The target was CheY from Cyanophyceae: MANILVVDDSSLYLELARQALVDHGHQVELANNGQEALQSVANKKPDLILLDIVMPEMNGYDVLRSLKKSAENATIPVILCSTKGEDFDKYWGLKQGANAYLTKPYEPTELLLLVQEQLTAARNS

The starting minibinder was: PSPEDLPRMARDLPWFREFLAEAFPAFMRRVRAKGRNRPTPEELREHIAEMRRALKKFIALQQ

Predicted complex (target, then binder):
């Protein structure tokens, strides 16, 4: 399976995502803010990042922009996640280079299918 | 402060125009998926409110 970094400032969503992904056989690293997320990527490049948009100080768009500045990290698939995914938020996230968008609340099955799609797409790139 | 602020607008405005150009067709597809060819007044008001919020978000991203 894969090494997945989950980034969210909510401990509830961190644990929900971790449990679903671990139960499906993935290894999971957690970060509760954008700076911690970038440090985690620098320590060990993940196969995929699940990235919350709304976080204090360094939001998900800031994290995404930082990842795209590095050729090594720019290829990591990123699923953006948010409780309010209006059409603009989704459009803008994808234009900034995110690979997919997941609206909270989500079912574990929805997360797992999207993760598999993005891991498969990254393998074939 | 970032020296790329001017290129940001040059990149971003065409994307925002594209978003706006597709927003009403997408809204109408959702209305038709409910079995209607016309939005209710409430649906139209909410679409306009969403577009106002999108513009505010776009402007904030330029600052």
């Amino acid at each position: 399976m894969a090494n997945i970094l989950v980034v969210d400032d909510s401990s509830l969503y961190l644990e929900l995502a971790r449990q679903a992904l671990v139960d499906h056989g993935h290894q999971v690293e957690l970060a509760n803010n954008g700076q911690e997320a970038l440090q985690s990527v620098a320590n060990k490049k993940p196969d995929l990042i699940l990235l919350d948009i709304v976080m204090p100080e360094m939001n998900g768009y800031d994290v995404l922009r930082s990842l795209k500045k590095s050729a090594e990290n720019a290829t990591i698939p990123v699923i953006l996640c948010s409780t309010k995914g209006e059409d603009f938020d989704k459009y803008w996230g994808l234009k900034q280079g995110a690979n997919a968008y997941l609206t909270k609340p989500y079912e574990p099955t929805e997360l797992l299918l999207l993760v598999q799609e993005q891991l498969t797409a990254a393998r074939n790139s | 402060p970032s020296p790329e602020d001017l290129p940001r607008m040059a990149r971003d405005l065409p994307w925002f125009r594209e978003f706006l150009a597709e927003a009403f067709p997408a809204f109408m597809r959702r209305v038709r998926a409910k079995g209607r060819n016309r939005p209710t007044p409430e649906e139209l008001r909410e679409h306009i409110a969403e577009m106002r919020r999108a513009l505010k978000k776009f402007i904030a991203l330029q600052q």

Every structure and binding outcome here was computed, not measured.

## Positions 18 and 58

We begin with phenylalanine in place of the binder's Glu18 and methionine in place of Phe58, a variant predicted to bind far worse. Glu18 had made a hydrogen bond to target Tyr91 and a salt bridge to Lys95, while Phe58 had rested against target Phe88 and Trp92. The variant could not be placed reliably, but phenylalanine cannot supply glutamate's polar bonds.

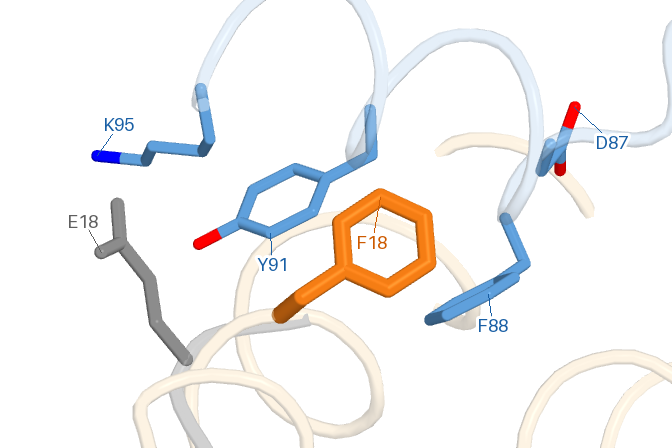
Phenylalanine (orange) in place of Glu18 (gray), overlaid on the earlier pose, with target Tyr91 and Lys95 (blue). Only one of the repeated predictions is pictured each time, with dashes for its possible hydrogen bonds; some don't hold up in repeat predictions, and the text doesn't count them.

## Positions 16 and 53

With proline in place of Phe16 and glutamate in place of Arg53, the modelled interaction got much weaker. Phe16 had touched target Phe88, and Arg53 had paired with target Glu86. No dependable pose emerged, though a proline-distorted helix and a reversed charge were both plausible causes.

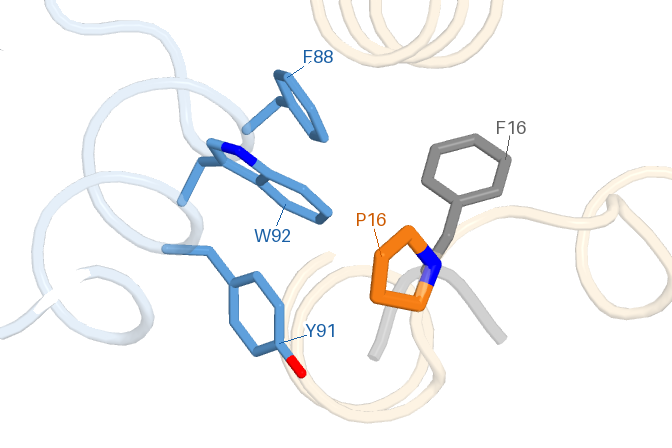
Proline in place of Phe16, overlaid on the earlier pose, near target Phe88, Tyr91 and Trp92.

## Positions 12 and 16

Next came phenylalanine in place of Asp12 and methionine in place of Phe16, together computed to be unfavorable. Their respective contacts with target Trp92 and Phe88 disappeared. On the binder's second helix, Phe58 also lost Trp92 and Leu61 lost Phe88, suggesting a wider loosening.

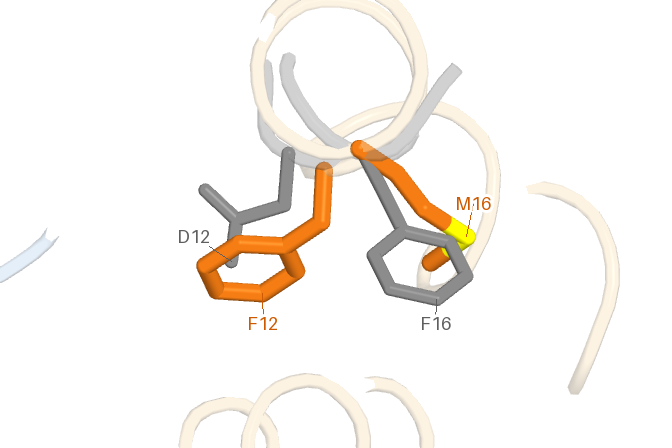
Phenylalanine in place of Asp12 and methionine in place of Phe16, with the old binder overlaid on the new pose.

## Position 57

Glutamine in place of Lys57 was predicted to weaken binding. The lysine had bridged two target acids, Glu86 and Asp89, while lying against Phe88. The new pose was uncertain, but losing the positive charge probably mattered.

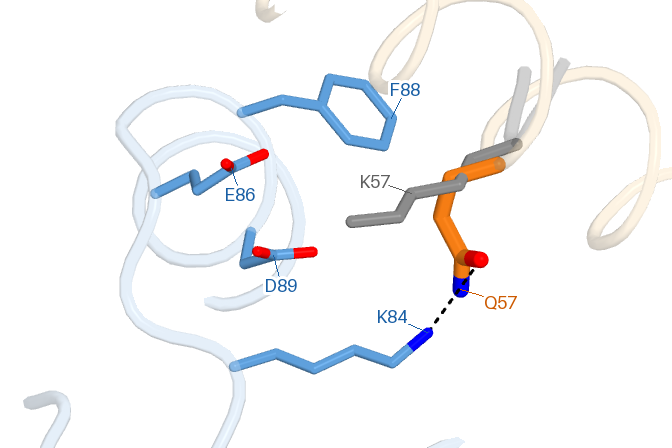
Glutamine in place of Lys57, near target Glu86, Phe88 and Asp89.

## Positions 8 and 15

Phenylalanine in place of Arg8, with tyrosine in place of Trp15, was predicted to destabilize the complex greatly. Arg8 had no lasting contact, whereas Trp15 had leaned on target Trp92 and Lys95, its backbone hydrogen-bonded to Tyr91. Without a trustworthy new pose, the cause stayed open.

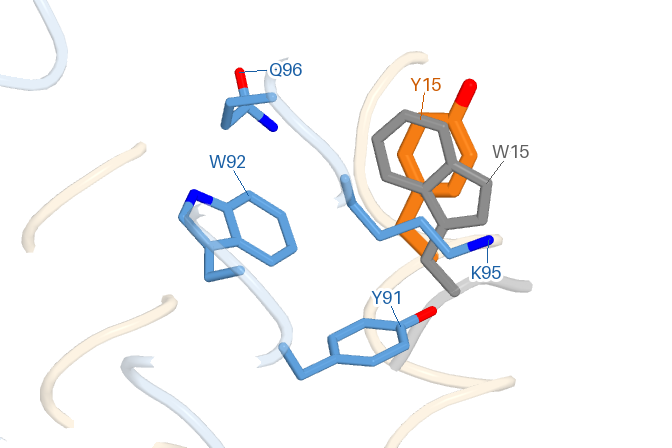
Tyrosine in place of Trp15, near target Tyr91, Trp92 and Lys95.

## Position 15

With isoleucine in place of Trp15, the modelled interaction got stronger, and this variant replaced the starting design as the current lead. Isoleucine still touched target Trp92 and Lys95, although this model lacked the backbone bond to Tyr91. A smaller hydrophobic side chain may have fitted more comfortably, but the contacts alone did not explain the gain.

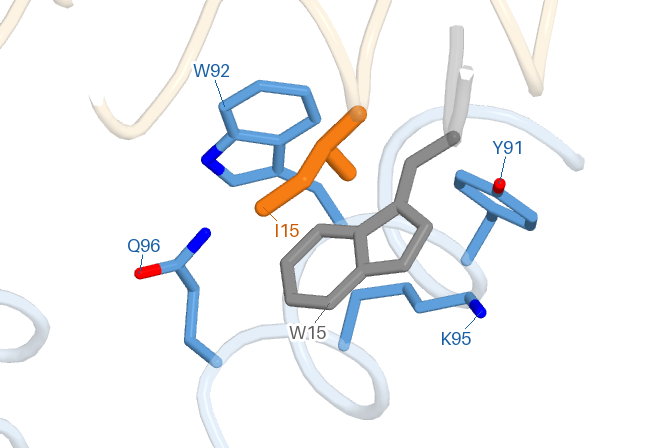
Isoleucine in place of Trp15, near target Tyr91, Trp92 and Lys95.

## Positions 12 and 47

Adding asparagine in place of Asp12 and phenylalanine in place of His47 was computed to be favorable, and both were carried forward. Asparagine met target Trp92 as aspartate had, and neither residue at position 47 engaged the target steadily. The contacts offered no explanation, and neither substitution could take sole credit.

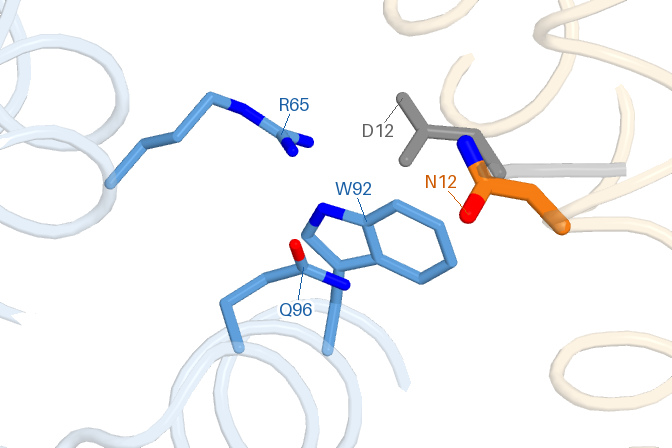
Asparagine in place of Asp12, near target Arg65, Trp92 and Gln96.

## Positions 15 and 53

A variant with glycine in place of Ile15 and glutamate in place of Arg53 was predicted to bind far worse. In the current lead, Ile15 touched target Tyr91, Trp92 and Lys95, with the backbone bond restored, and Arg53 paired with target Glu86. The variant's placement was unresolved, but glycine offers no side chain for packing, and glutamate would likely repel Glu86.

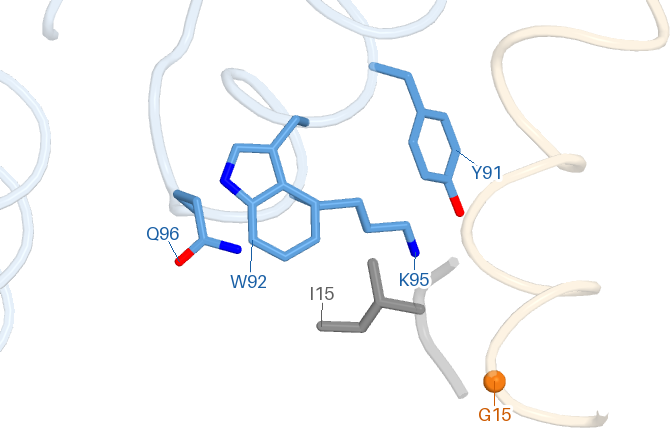
Glycine in place of Ile15, overlaid on the earlier pose, near target Tyr91, Trp92 and Lys95.

## Positions 18 and 50

Phenylalanine in place of Glu18, now with glutamine in place of Glu50, was computed to be strongly unfavorable. Glu50 had hydrogen-bonded to the backbone of target Asp87, but sat near the negative charges of Glu86 and Asp87. No convincing pose was found. Perhaps losing Glu18's bonds to target Tyr91 and Lys95 outweighed any relief from repulsion.

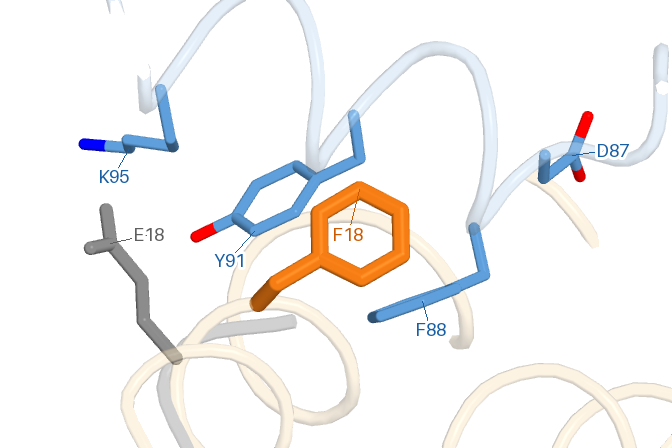
Phenylalanine in place of Glu18, overlaid on the earlier pose, near target Tyr91 and Lys95.

## Positions 22 and 50

Arginine in place of Glu22 and serine in place of Glu50 were predicted to strengthen binding, and this variant became the current lead. Glu22 had grazed target Tyr91, while arginine made no persistent contact. Serine gave up the bond to target Asp87 and only brushed Glu86. Removing two negative charges plausibly suited this acidic patch, though their contributions could not be separated.

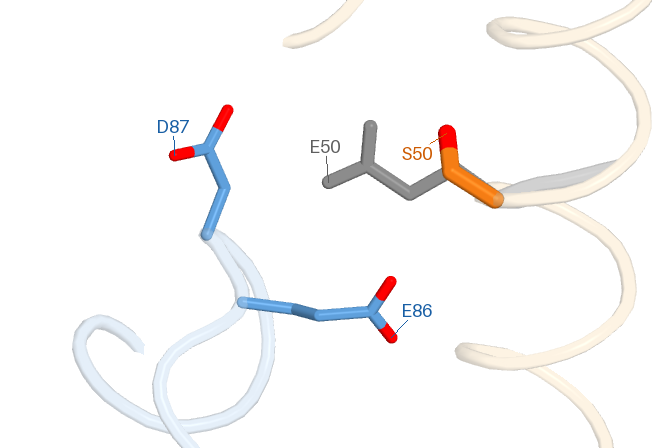
Serine in place of Glu50, near target Glu86 and Asp87.

## Positions 15 and 18

With phenylalanine in place of Ile15 and glutamine in place of Glu18, the modelled interaction became much weaker. Both positions kept their hydrogen bonds to target Tyr91. However, phenylalanine no longer nestled against Tyr91 or Trp92, and glutamine lost the salt bridge to Lys95. The binder's Glu46 also came near the like-charged target Glu86. Any of these could have contributed.

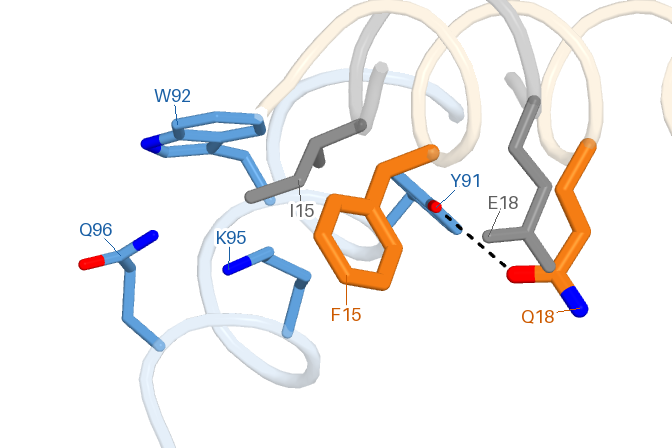
Phenylalanine in place of Ile15 and glutamine in place of Glu18, near target Tyr91, Trp92 and Lys95.

## Position 30

Glutamate in place of Arg30 was predicted to destabilize the complex severely. The salt bridge to target Asp87 vanished, glutamate found no stable partner, and the binder shifted. That charge pair had probably helped anchor it.

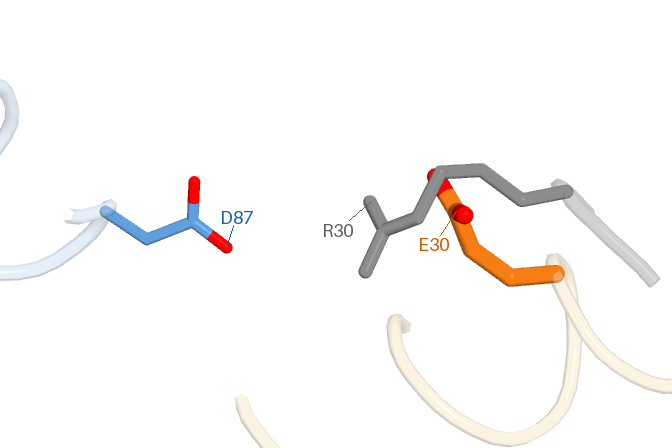
Glutamate in place of Arg30, with target Asp87.

## Position 22

Isoleucine in place of Arg22 gave a variant predicted to bind much worse. Unlike arginine, isoleucine pressed against target Tyr91, as the binder's Glu18 now did too, but Ile15 lost its backbone bond to that tyrosine. The extra packing apparently did not repay the loss of that bond or of the positive charge.

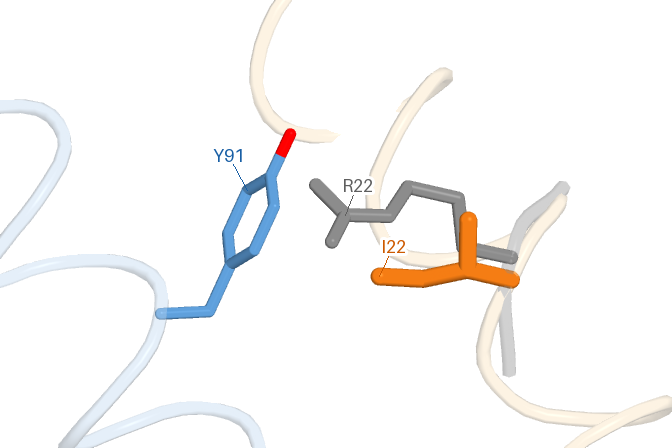
Isoleucine in place of Arg22, with target Tyr91.

## Glutamate at 53

Glutamate in place of Arg53, this time alone, was computed to be highly unfavorable. Position 53 lost its salt bridge to target Glu86, and so did the binder's Lys57. One reversed charge thus seemed to undo two pairings.

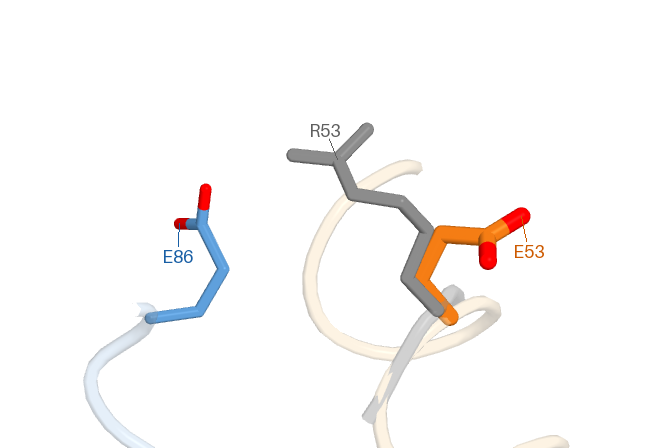
Glutamate in place of Arg53, with target Glu86.

## Lysine at 53

What about lysine in place of Arg53? It was predicted to weaken binding sharply. Yet lysine kept the salt bridge to target Glu86 and lay against it, while the binder's Glu18 gained packing with target Tyr91. These contacts did not explain the result, though arginine's broader charged group may have offered better geometry.

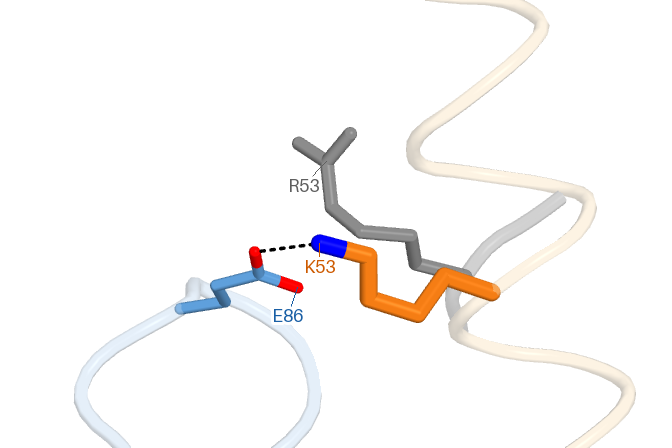
Lysine in place of Arg53, with target Glu86.

## Positions 15 and 19

Valine in place of Ile15 and isoleucine in place of Phe19 made the modelled interaction far weaker. Phe19 had covered target Asp87, Phe88 and Tyr91, and Ile15 had reached target Tyr91, Trp92 and Lys95. The new arrangement could not be determined, but two smaller side chains may have left this surface underfilled.

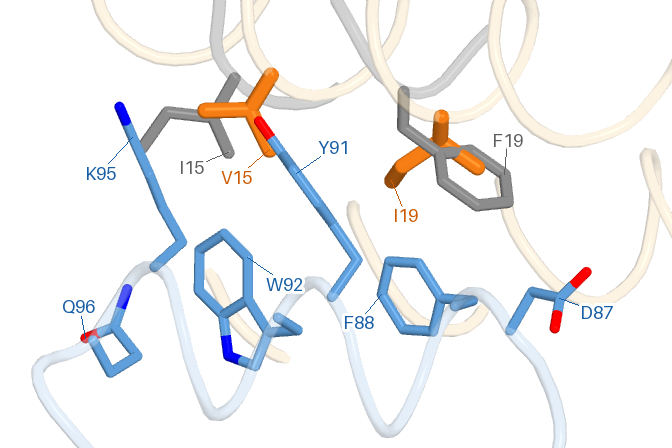
Valine in place of Ile15 and isoleucine in place of Phe19, near target Phe88, Tyr91 and Trp92.

## What the predictions favored

The best design carried isoleucine in place of Trp15, asparagine in place of Asp12, phenylalanine in place of His47, arginine in place of Glu22 and serine in place of Glu50. It was predicted to bind far better than the start, with a confidently modelled interface.

Its sequence was: PSPEDLPRMARNLPIFREFLARAFPAFMRRVRAKGRNRPTPEELREFIASMRRALKKFIALQQ

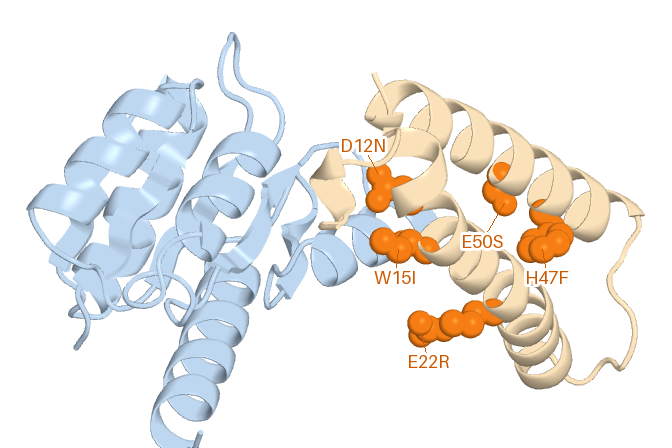
The final complex, with the target pale blue, the binder pale orange and the substituted side chains as orange spheres.

So what did this target want? First, the predictions favored hydrophobic cover for its aromatic residues. The binder's Phe16, Phe19, Ala54, Phe58 and Leu61 surrounded target Phe88, while Ile15, Phe58 and Leu61, joined by the polar Asn12, met target Trp92. Isoleucine was preferred to tryptophan at position 15, where the other replacements came only in paired substitutions.

Second, they favored complementary charges: binder Arg30 for target Asp87, Arg53 for Glu86, Lys57 for Glu86 and Asp89, and Glu18 for Lys95, with a hydrogen bond to target Tyr91. Arginine at binder position 22 and serine at 50 together outperformed two glutamates.

Finally, the predictions argued against acids at binder positions 30 and 53, glutamine at 57 and isoleucine at 22. Every paired substitution that replaced Phe16, Glu18, Phe19 or Phe58 also fared worse. And keeping a charge was not always enough, since at position 53 even lysine could not stand in for arginine.